The target was a LAGLIDADG homing endonuclease domain-containing protein from candidate phyla bacteria.

Target sequence: MNNNSKLCGDYVAGFVDGEGCFYLTYRSEMRHERAGSPTYFRWTPYFAINIRADDREILEKIKNLLNCGHIYLLKEGSMAHYIIQNMDDLFKKILPFFNKYPLRAKKRYDFELWSQALKIMYKHKKDKTRCTPAENQKLFAIRENMRAYKSKMTRGYKNSPNH

Starting minibinder: MSLKELAREVIERMAEGPVSDEELEELARRLVEGIREVLAEVGDSEYDREAYMNKLAGDILNFGEEYGVSLESVIDLLSEVRRIFN

Predicted structure:
């Protein structure tokens, strides 16, 4: 066993409480031929940790433990991004991990909401179907309740809706 | 055109304004074709596929920051590239 290269799960949960972000993005799609012209949505969840590049070694250890995702170095190594966008990895690896090693600070709230959204989207990924109008309404409500997207949480910033 | 120059061109287009789902898929397909052209020259091993995909992803992220494309938009592009490539 390589104890020097492994982190415990509770350490990772604590790190993600501080440095992790759960994202729920969407793009709209219009269908012109349908009565009532409903808007279809393509939802894209992802998870990221964005830190200074000189701290990137911790991201490598986290990636080893989670066994998914990719690490990118930005612009002369100033920032490092650890990004997980594969929906199978999010559903099969990230959800069980943080259910086993719960977040304990404010990002637990966002994880719980994001988890509900991911389950809806993963079902439709498997079935190759789009979310129903009711499901889209629920996804928008979930996003509106996430701390990352509430306007009152971003002192000095506008909300960053994803189109 | 090199794969890196193609990535810059794609990100520059995204910086000019919003792109539709259809255009985003088209931009992603251009990048996938660029990767496939490189792999045709150097060999299409699983190692080389991963190496060039990761290099492309890094270039896309760097250009996104340089040209002021939001991280969410850059991730949408990268998600389409990985979906089409696999």
């Amino acid at each position: 066993m390589n104890n020097n290269s492994k982190l415990c799960g509770d350490y990772v949960a604590g790190f993600v409480d501080g440095e992790g972000c759960f994202y729920l993005t969407y793009r709209s799609e219009m269908r012109h031929e349908r009565a009532g012209s409903p808007t279809y949505f393509r939802w894209t969840p992802y998870f990221a940790i964005n830190i200074r590049a000189d701290d990137r070694e911790i991201l490598e250890k986290i990636k080893n433990l989670l066994n998914c995702g990719h690490i990118y170095l930005l612009k002369e190594g100033s920032m490092a991004h650890y990004i997980i966008q594969n929906m199978d990895d999010l559903f099969k690896k990230i959800l069980p991990f943080f259910n086993k090693y719960p977040l304990r600070a404010k990002k637990r709230y966002d994880f719980e909401l994001w988890s509900q959204a991911l389950k809806i989207m993963y079902k439709h990924k498997k079935d190759k179907t789009r979310c129903t109008p009711a499901e889209n309404q629920k996804l928008f409500a979930i996003r509106e309740n996430m701390r990352a997207y509430k306007s009152k949480m971003t002192r000095g910033y506008k909300n960053s809706p994803n189109h | 055109m090199s794969l890196k120059e193609l990535a810059r061109e794609v990100i520059e287009r995204m910086a000019e304004g919003p792109v539709s789902d259809e255009e985003l898929e088209e931009l992603a397909r251009r990048l996938v074709e660029g990767i496939r052209e490189v792999l045709a020259e150097v060999g299409d091993s699983e190692y080389d596929r991963e190496a060039y995909m990761n290099k492309l992803a890094g270039d896309i992220l760097n250009f996104g920051e340089e040209y002021g494309v939001s991280l969410e938009s850059v991730i949408d592009l990268l998600s389409e590239v990985r979906r089409i490539f696999n």

Every structure and every effect on binding here came from computational prediction, not measurement.

Following Val19Glu/Glu72Asn, in a binder loop and helix 4 respectively, the complex showed impaired predicted binding. Neither this mutant nor the starting design could be placed reliably on the target, so contacts offered no explanation. The starting design remained the template, the best design so far and the base for the next mutant.

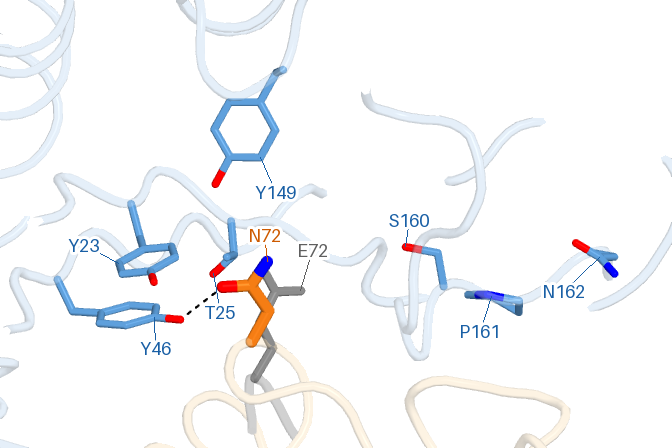
Glu72Asn (old side chain gray, new orange), with target residues including Tyr23, Thr25 and Tyr149 in blue. Each close-up shows one of several predicted models, with close polar atoms joined by dashes; the text counts only contacts that most of the models share.

The Gly58Ser mutant was predicted to bind more strongly and became the template. The binder now had a credible docked position, although Ser58, in helix 3, only grazed target Tyr72. Replacing a flexible glycine may have steadied the helix.

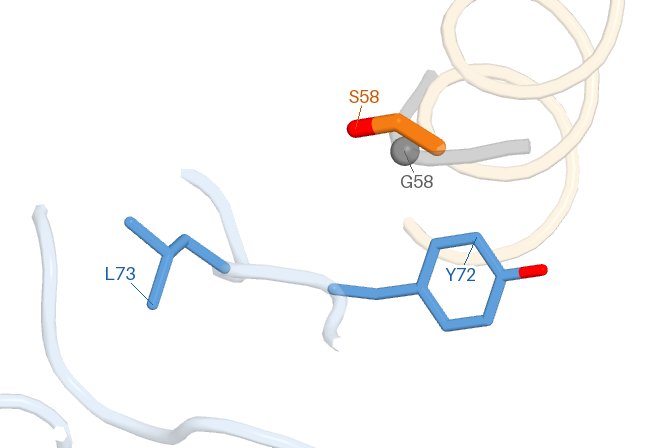
Gly58Ser with target Tyr72 and Leu73.

For Asn62Glu/Ser70Asp, the takeaway was that computed binding improved, and both were kept. In helix 3, Asn62 had rested against target Leu74 and Lys75, hydrogen bonding to the latter's backbone. Glu62 retained only Leu74 and sat near the like-charged target Glu76, while loop position 70 made no lasting contact either way. Those changes hardly explained the gain, though binder Leu61 and Leu71 newly met target His81 and Asn50, respectively.

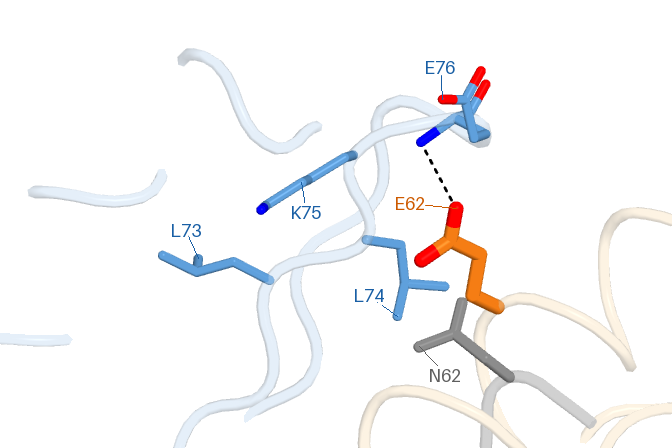
Asn62Glu with target Leu74, Lys75 and Glu76.

Engineered into the template, Leu78Ile roughly preserved predicted binding and was not kept. This helix 4 leucine had leaned on target Gln85, which isoleucine scarcely reached. A backbone hydrogen bond appeared from binder Ile75 to target Gln85, while one from binder Asp21 to target Arg27 disappeared.

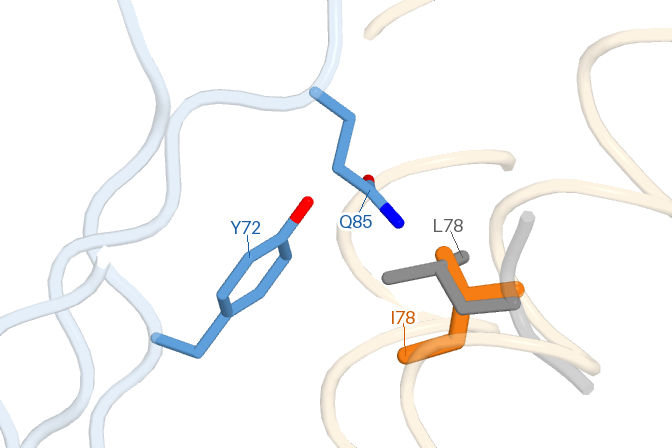
Leu78Ile with target Tyr72 and Gln85.

Under Leu78Tyr, the modelled interaction was strongly disfavored, so leucine stayed. Packing against target Gln85 gave way to a complex with no dependable arrangement. Since isoleucine had been tolerated, the site probably suited a medium aliphatic side chain better than a bulky ring.

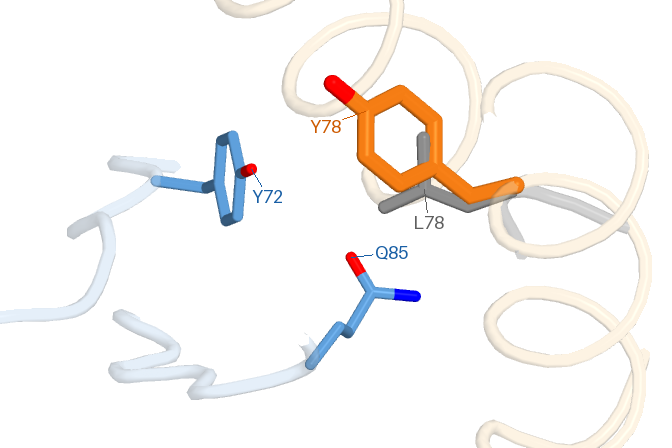
Leu78Tyr laid onto the template's pose, with target Tyr72 and Gln85.

The Leu61Phe mutant was expected to associate far less readily and was dropped. Both side chains reached from helix 3 to target Tyr72, His81 and Ile83, but in the mutant, target Gln85 lost its packing with binder Leu78 and its hydrogen bond with binder Arg82. The larger ring may have nudged helix 4 away.

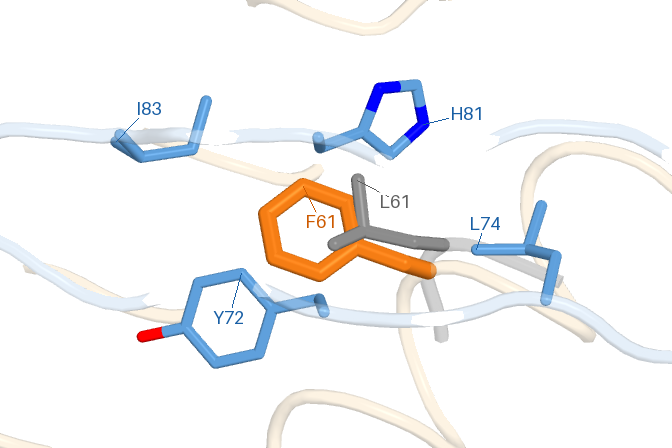
Leu61Phe with target Tyr72, Leu74, His81 and Ile83.

Following Ile75Leu, the complex showed greatly improved predicted binding, giving a new template. Ile75, in helix 4, had contacted target Tyr46 and Ile83. Leucine kept both, added target Tyr23, and made backbone hydrogen bonds to target Tyr46 and Gln85. Binder Asp76 also gained hydrogen bonds to target Thr25 and Tyr46, although binder Asp21 lost those to target Arg27 and Ser28. Moving the side chain's branch away from the backbone probably seated the helix better on the target's strands.

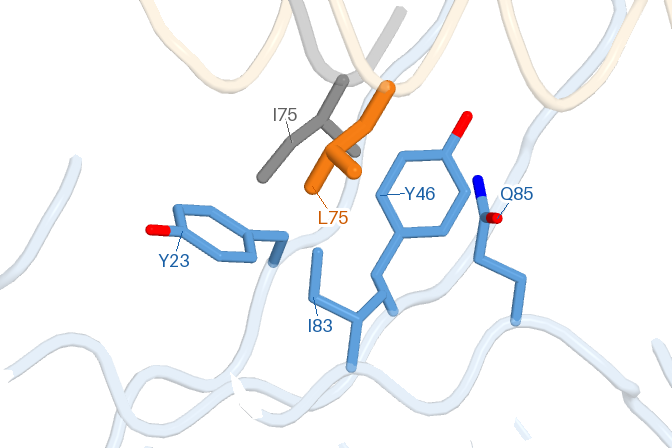
Ile75Leu with target Tyr23, Tyr46, Ile83 and Gln85.

The Asp76Lys mutant was computed to bind much less strongly and was discarded. It could not be docked with confidence. Lysine could not accept hydrogen bonds from target Thr25 and Tyr46 as aspartate could, and nearby target Arg27 may have repelled it.

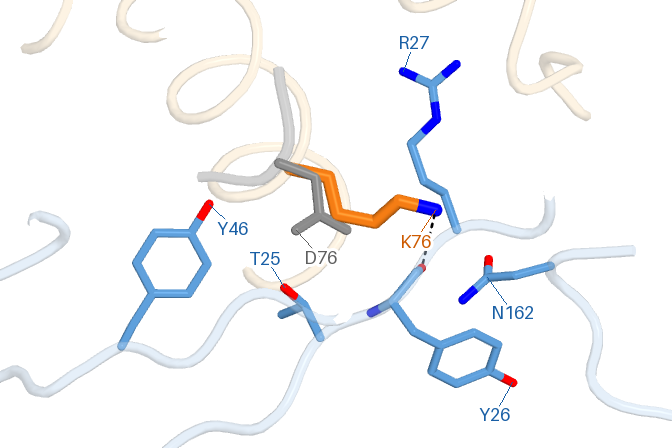
Asp76Lys with target Thr25, Arg27 and Tyr46.

With Glu80Phe, predicted binding held about steady, and the template stood. This helix 4 position traded salt bridges with target Arg27 and Arg42 for packing against Arg42, while binder Val19 gained a backbone hydrogen bond to Arg27. The new contacts may have offset the lost ones.

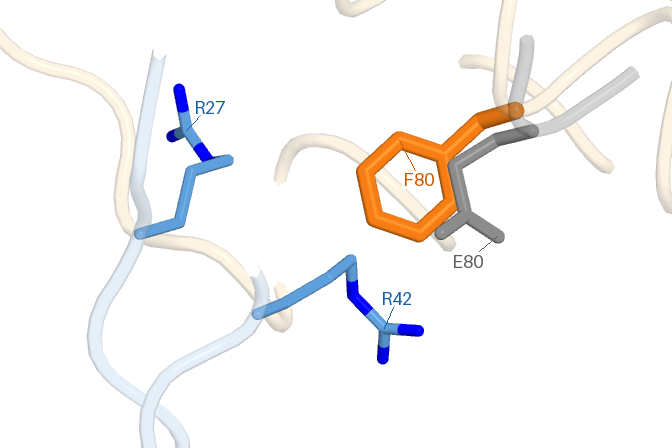
Glu80Phe with target Arg27 and Arg42.

Built into the template, Glu25Ser/Glu62Phe/Glu72Phe sharply loosened modelled binding and was rejected. Binder Glu25, in helix 2, had made no persistent contact, and Glu62 had touched target Lys75. Glu72 had lain against target Tyr23, Thr25 and Tyr149, hydrogen bonding to the last. That made its loss a plausible cause, but with three mutations and no trustworthy pose, none could be singled out.

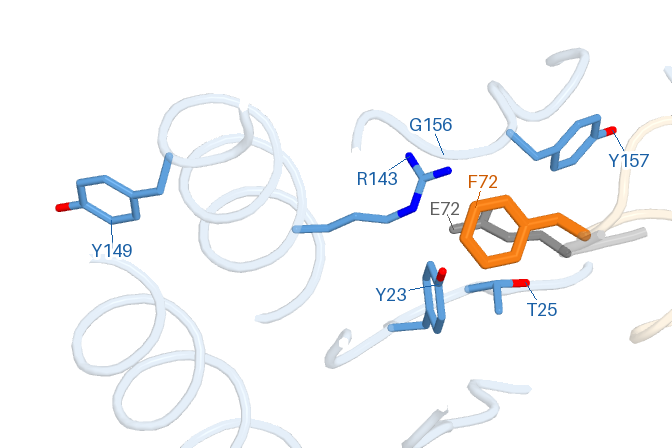
Glu72Phe with target Tyr23, Thr25, Arg143 and Tyr149.

Under Asp21Glu/Glu62Asn, interaction was predicted to be heavily disfavored, and neither was kept. In helix 2, Glu21 preserved the salt bridge with target Arg27 and shifted its packing from target Glu29 to Arg27 and Ser28. Position 62 swapped packing on target Lys75 for contact with Leu74 and a hydrogen bond to the Lys75 backbone. These reasonable-looking contacts did not explain the drop.

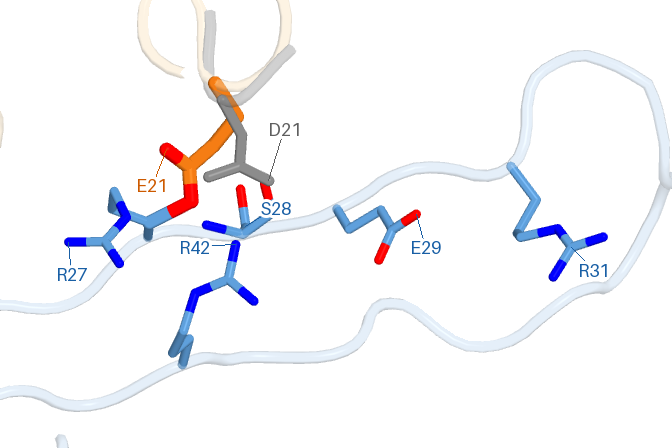
Asp21Glu with target Arg27, Ser28, Glu29 and Arg42.

Following Glu65Phe/Asp76Phe/Ser79Trp, computed binding was severely impaired, and the template was retained. Binder Glu65, in helix 3, had contacted target Leu74 and hydrogen bonded to target Ser78. In helix 4, Asp76 had bonded to target Thr25 and Tyr46, with Ser79 tucked against that tyrosine. The mutant found no convincing placement, perhaps because the aromatics removed polar bonds and crowded the interface.

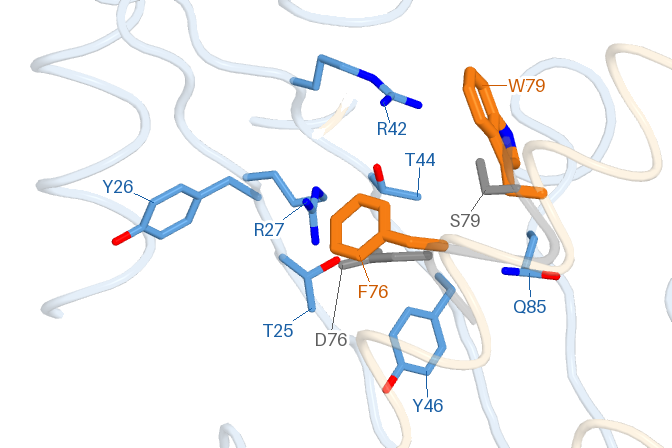
Asp76Phe/Ser79Trp with target Thr25, Arg27, Tyr46 and Gln85.

The Ser73Asp mutant was predicted to bind more strongly and became the template. Serine had lacked a regular partner, whereas aspartate formed a salt bridge from helix 4 to target Arg27. That arginine gave up its bridges to binder Asp21 and Glu80 and gained a hydrogen bond to the backbone of binder Val19. Position 73 may simply have offered it a better-placed acid.

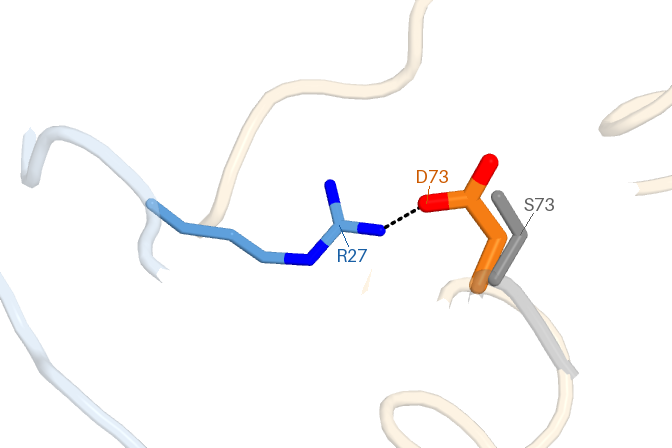
Ser73Asp with target Arg27.

For Asp21Glu/Leu24Glu, both in helix 2, expected binding deteriorated badly, and the pair was dropped. Asp21 had touched target Arg27 and formed a salt bridge with target Arg42, whereas Glu21 merely brushed target Glu29. Position 24 exchanged packing against Arg27 for a salt bridge with it. Binder Val19 lost its bond to that arginine, and binder Leu75 lost target Tyr23, so the new charge pair apparently could not make up for the disruption.

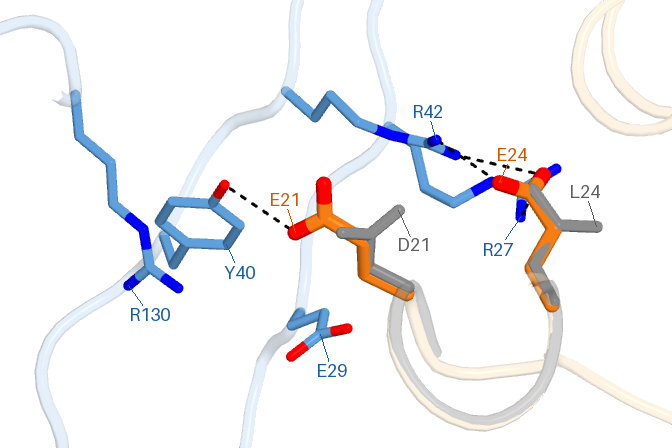
Asp21Glu/Leu24Glu, with the old binder laid onto the new pose, beside target Arg27, Glu29 and Arg42.

Introduced together, Leu75Val/Asp76Phe/Glu80Gln greatly weakened predicted binding and were not carried forward. The shorter Val75 no longer reached target Tyr23. Phe76 lay against target Arg27, Arg42 and Thr44, but lacked aspartate's hydrogen bonds to target Thr25 and Tyr46 and its salt bridge to Arg27. Gln80 lost the salt bridge to Arg42, and binder Ser79 parted from Tyr46. Any of these losses could have contributed.

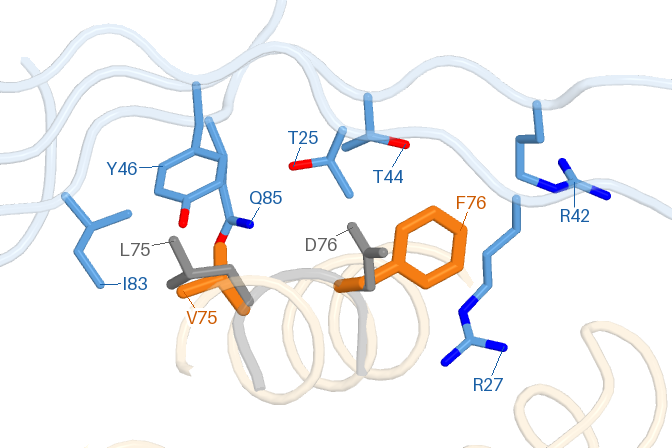
Leu75Val/Asp76Phe with target Thr25, Arg27, Tyr46 and Ile83.

Under Asp76Gly, the modelled interaction was strongly disfavored, so aspartate stayed. Glycine maintained none of the contacts with target Thr25, Arg27 and Tyr46, and binder Glu72 and Leu75 both lost target Tyr23. With no bulk added, this suggested that the carboxylate itself mattered, though glycine may also have destabilized the helix.

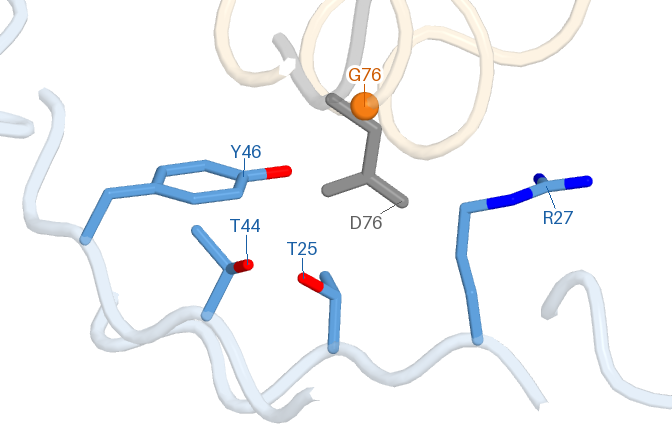
Asp76Gly with target Thr25, Arg27, Thr44 and Tyr46.

The Ser20Asp/Glu22Arg/Leu71Tyr mutant was expected to associate more readily, and all three mutations were kept. In helix 4, Leu71 had only skimmed target Tyr23, Asn50 and His81. Tyrosine packed against Tyr23 and His81 and hydrogen bonded to Asn50 and His81, seemingly a good match for this partly polar patch. Loop position 20 went from grazing target Arg27 to resting on target Met30, while position 22, in helix 2, stayed marginal. New hydrogen bonds joined binder Asp21 and Ser58 to the backbones of target Ser28 and Leu73, respectively, and binder Glu65 formed a salt bridge with target Lys75. No single mutation could be credited.

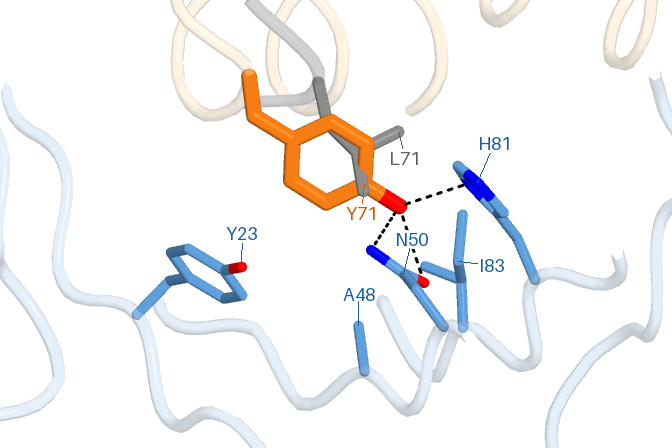
Leu71Tyr with target Tyr23, Asn50 and His81.

Following Val81Thr, the complex showed much poorer predicted binding, and valine stayed. Val81, in helix 4, had made no sustained target contact, yet the mutant had no reliable pose. Interface contacts did not explain this, but a polar hydroxyl may have disturbed the binder's own packing.

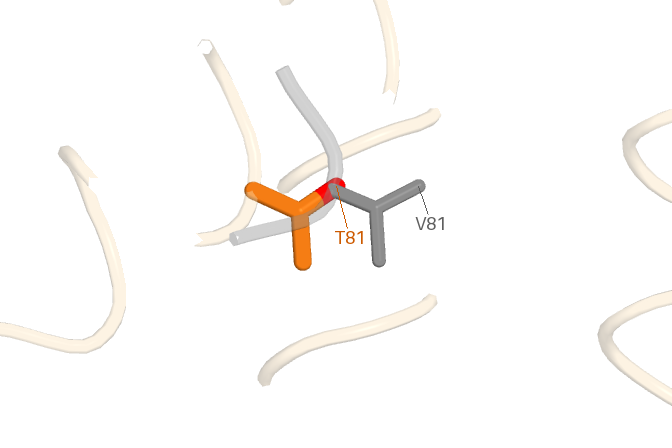
Val81Thr, with no target residue close enough to be drawn.

The best design, predicted to bind far better than the start, carried Ser20Asp/Glu22Arg/Gly58Ser/Asn62Glu/Ser70Asp/Leu71Tyr/Ser73Asp/Ile75Leu.

Final sequence: MSLKELAREVIERMAEGPVDDRELEELARRLVEGIREVLAEVGDSEYDREAYMNKLASDILEFGEEYGVDYEDVLDLLSEVRRIFN

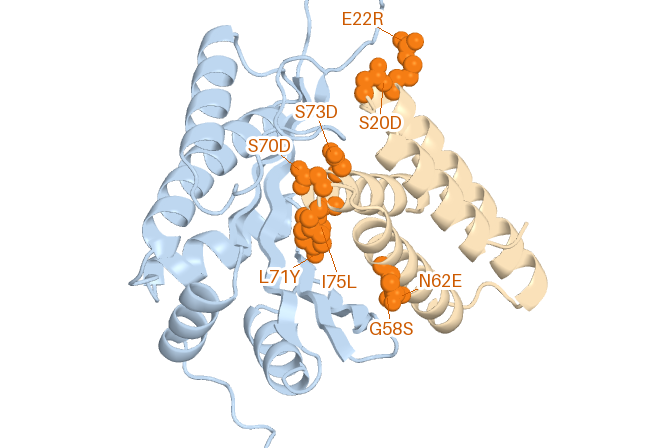
The final complex, with the target pale blue, the binder pale orange and side chains that differ from the start as orange spheres.

Overall, the predictions favored a binder that laid helix 4 across the target's strands. The clearest preferences were leucine at 75, against target Tyr23, Tyr46 and Ile83, and aspartate at 76, bonded to target Thr25, Tyr46 and Arg27. Acids suited the target's arginines, with binder Asp73 pairing with Arg27, Asp21 with Arg42 and Glu72 with Arg143. Medium aliphatic side chains at binder positions 61 and 78 covered the area around target Tyr72, and serine was preferred to glycine at 58. Binder Tyr71 fitted target Asn50 and His81, although it was never tested alone.

The predictions argued against aromatics at binder positions 61 and 78, any of the replacements tried for Asp76, and threonine in place of the nonpolar Val81. Lengthening Asp21 to glutamate also looked risky, though it was only tried alongside other mutations.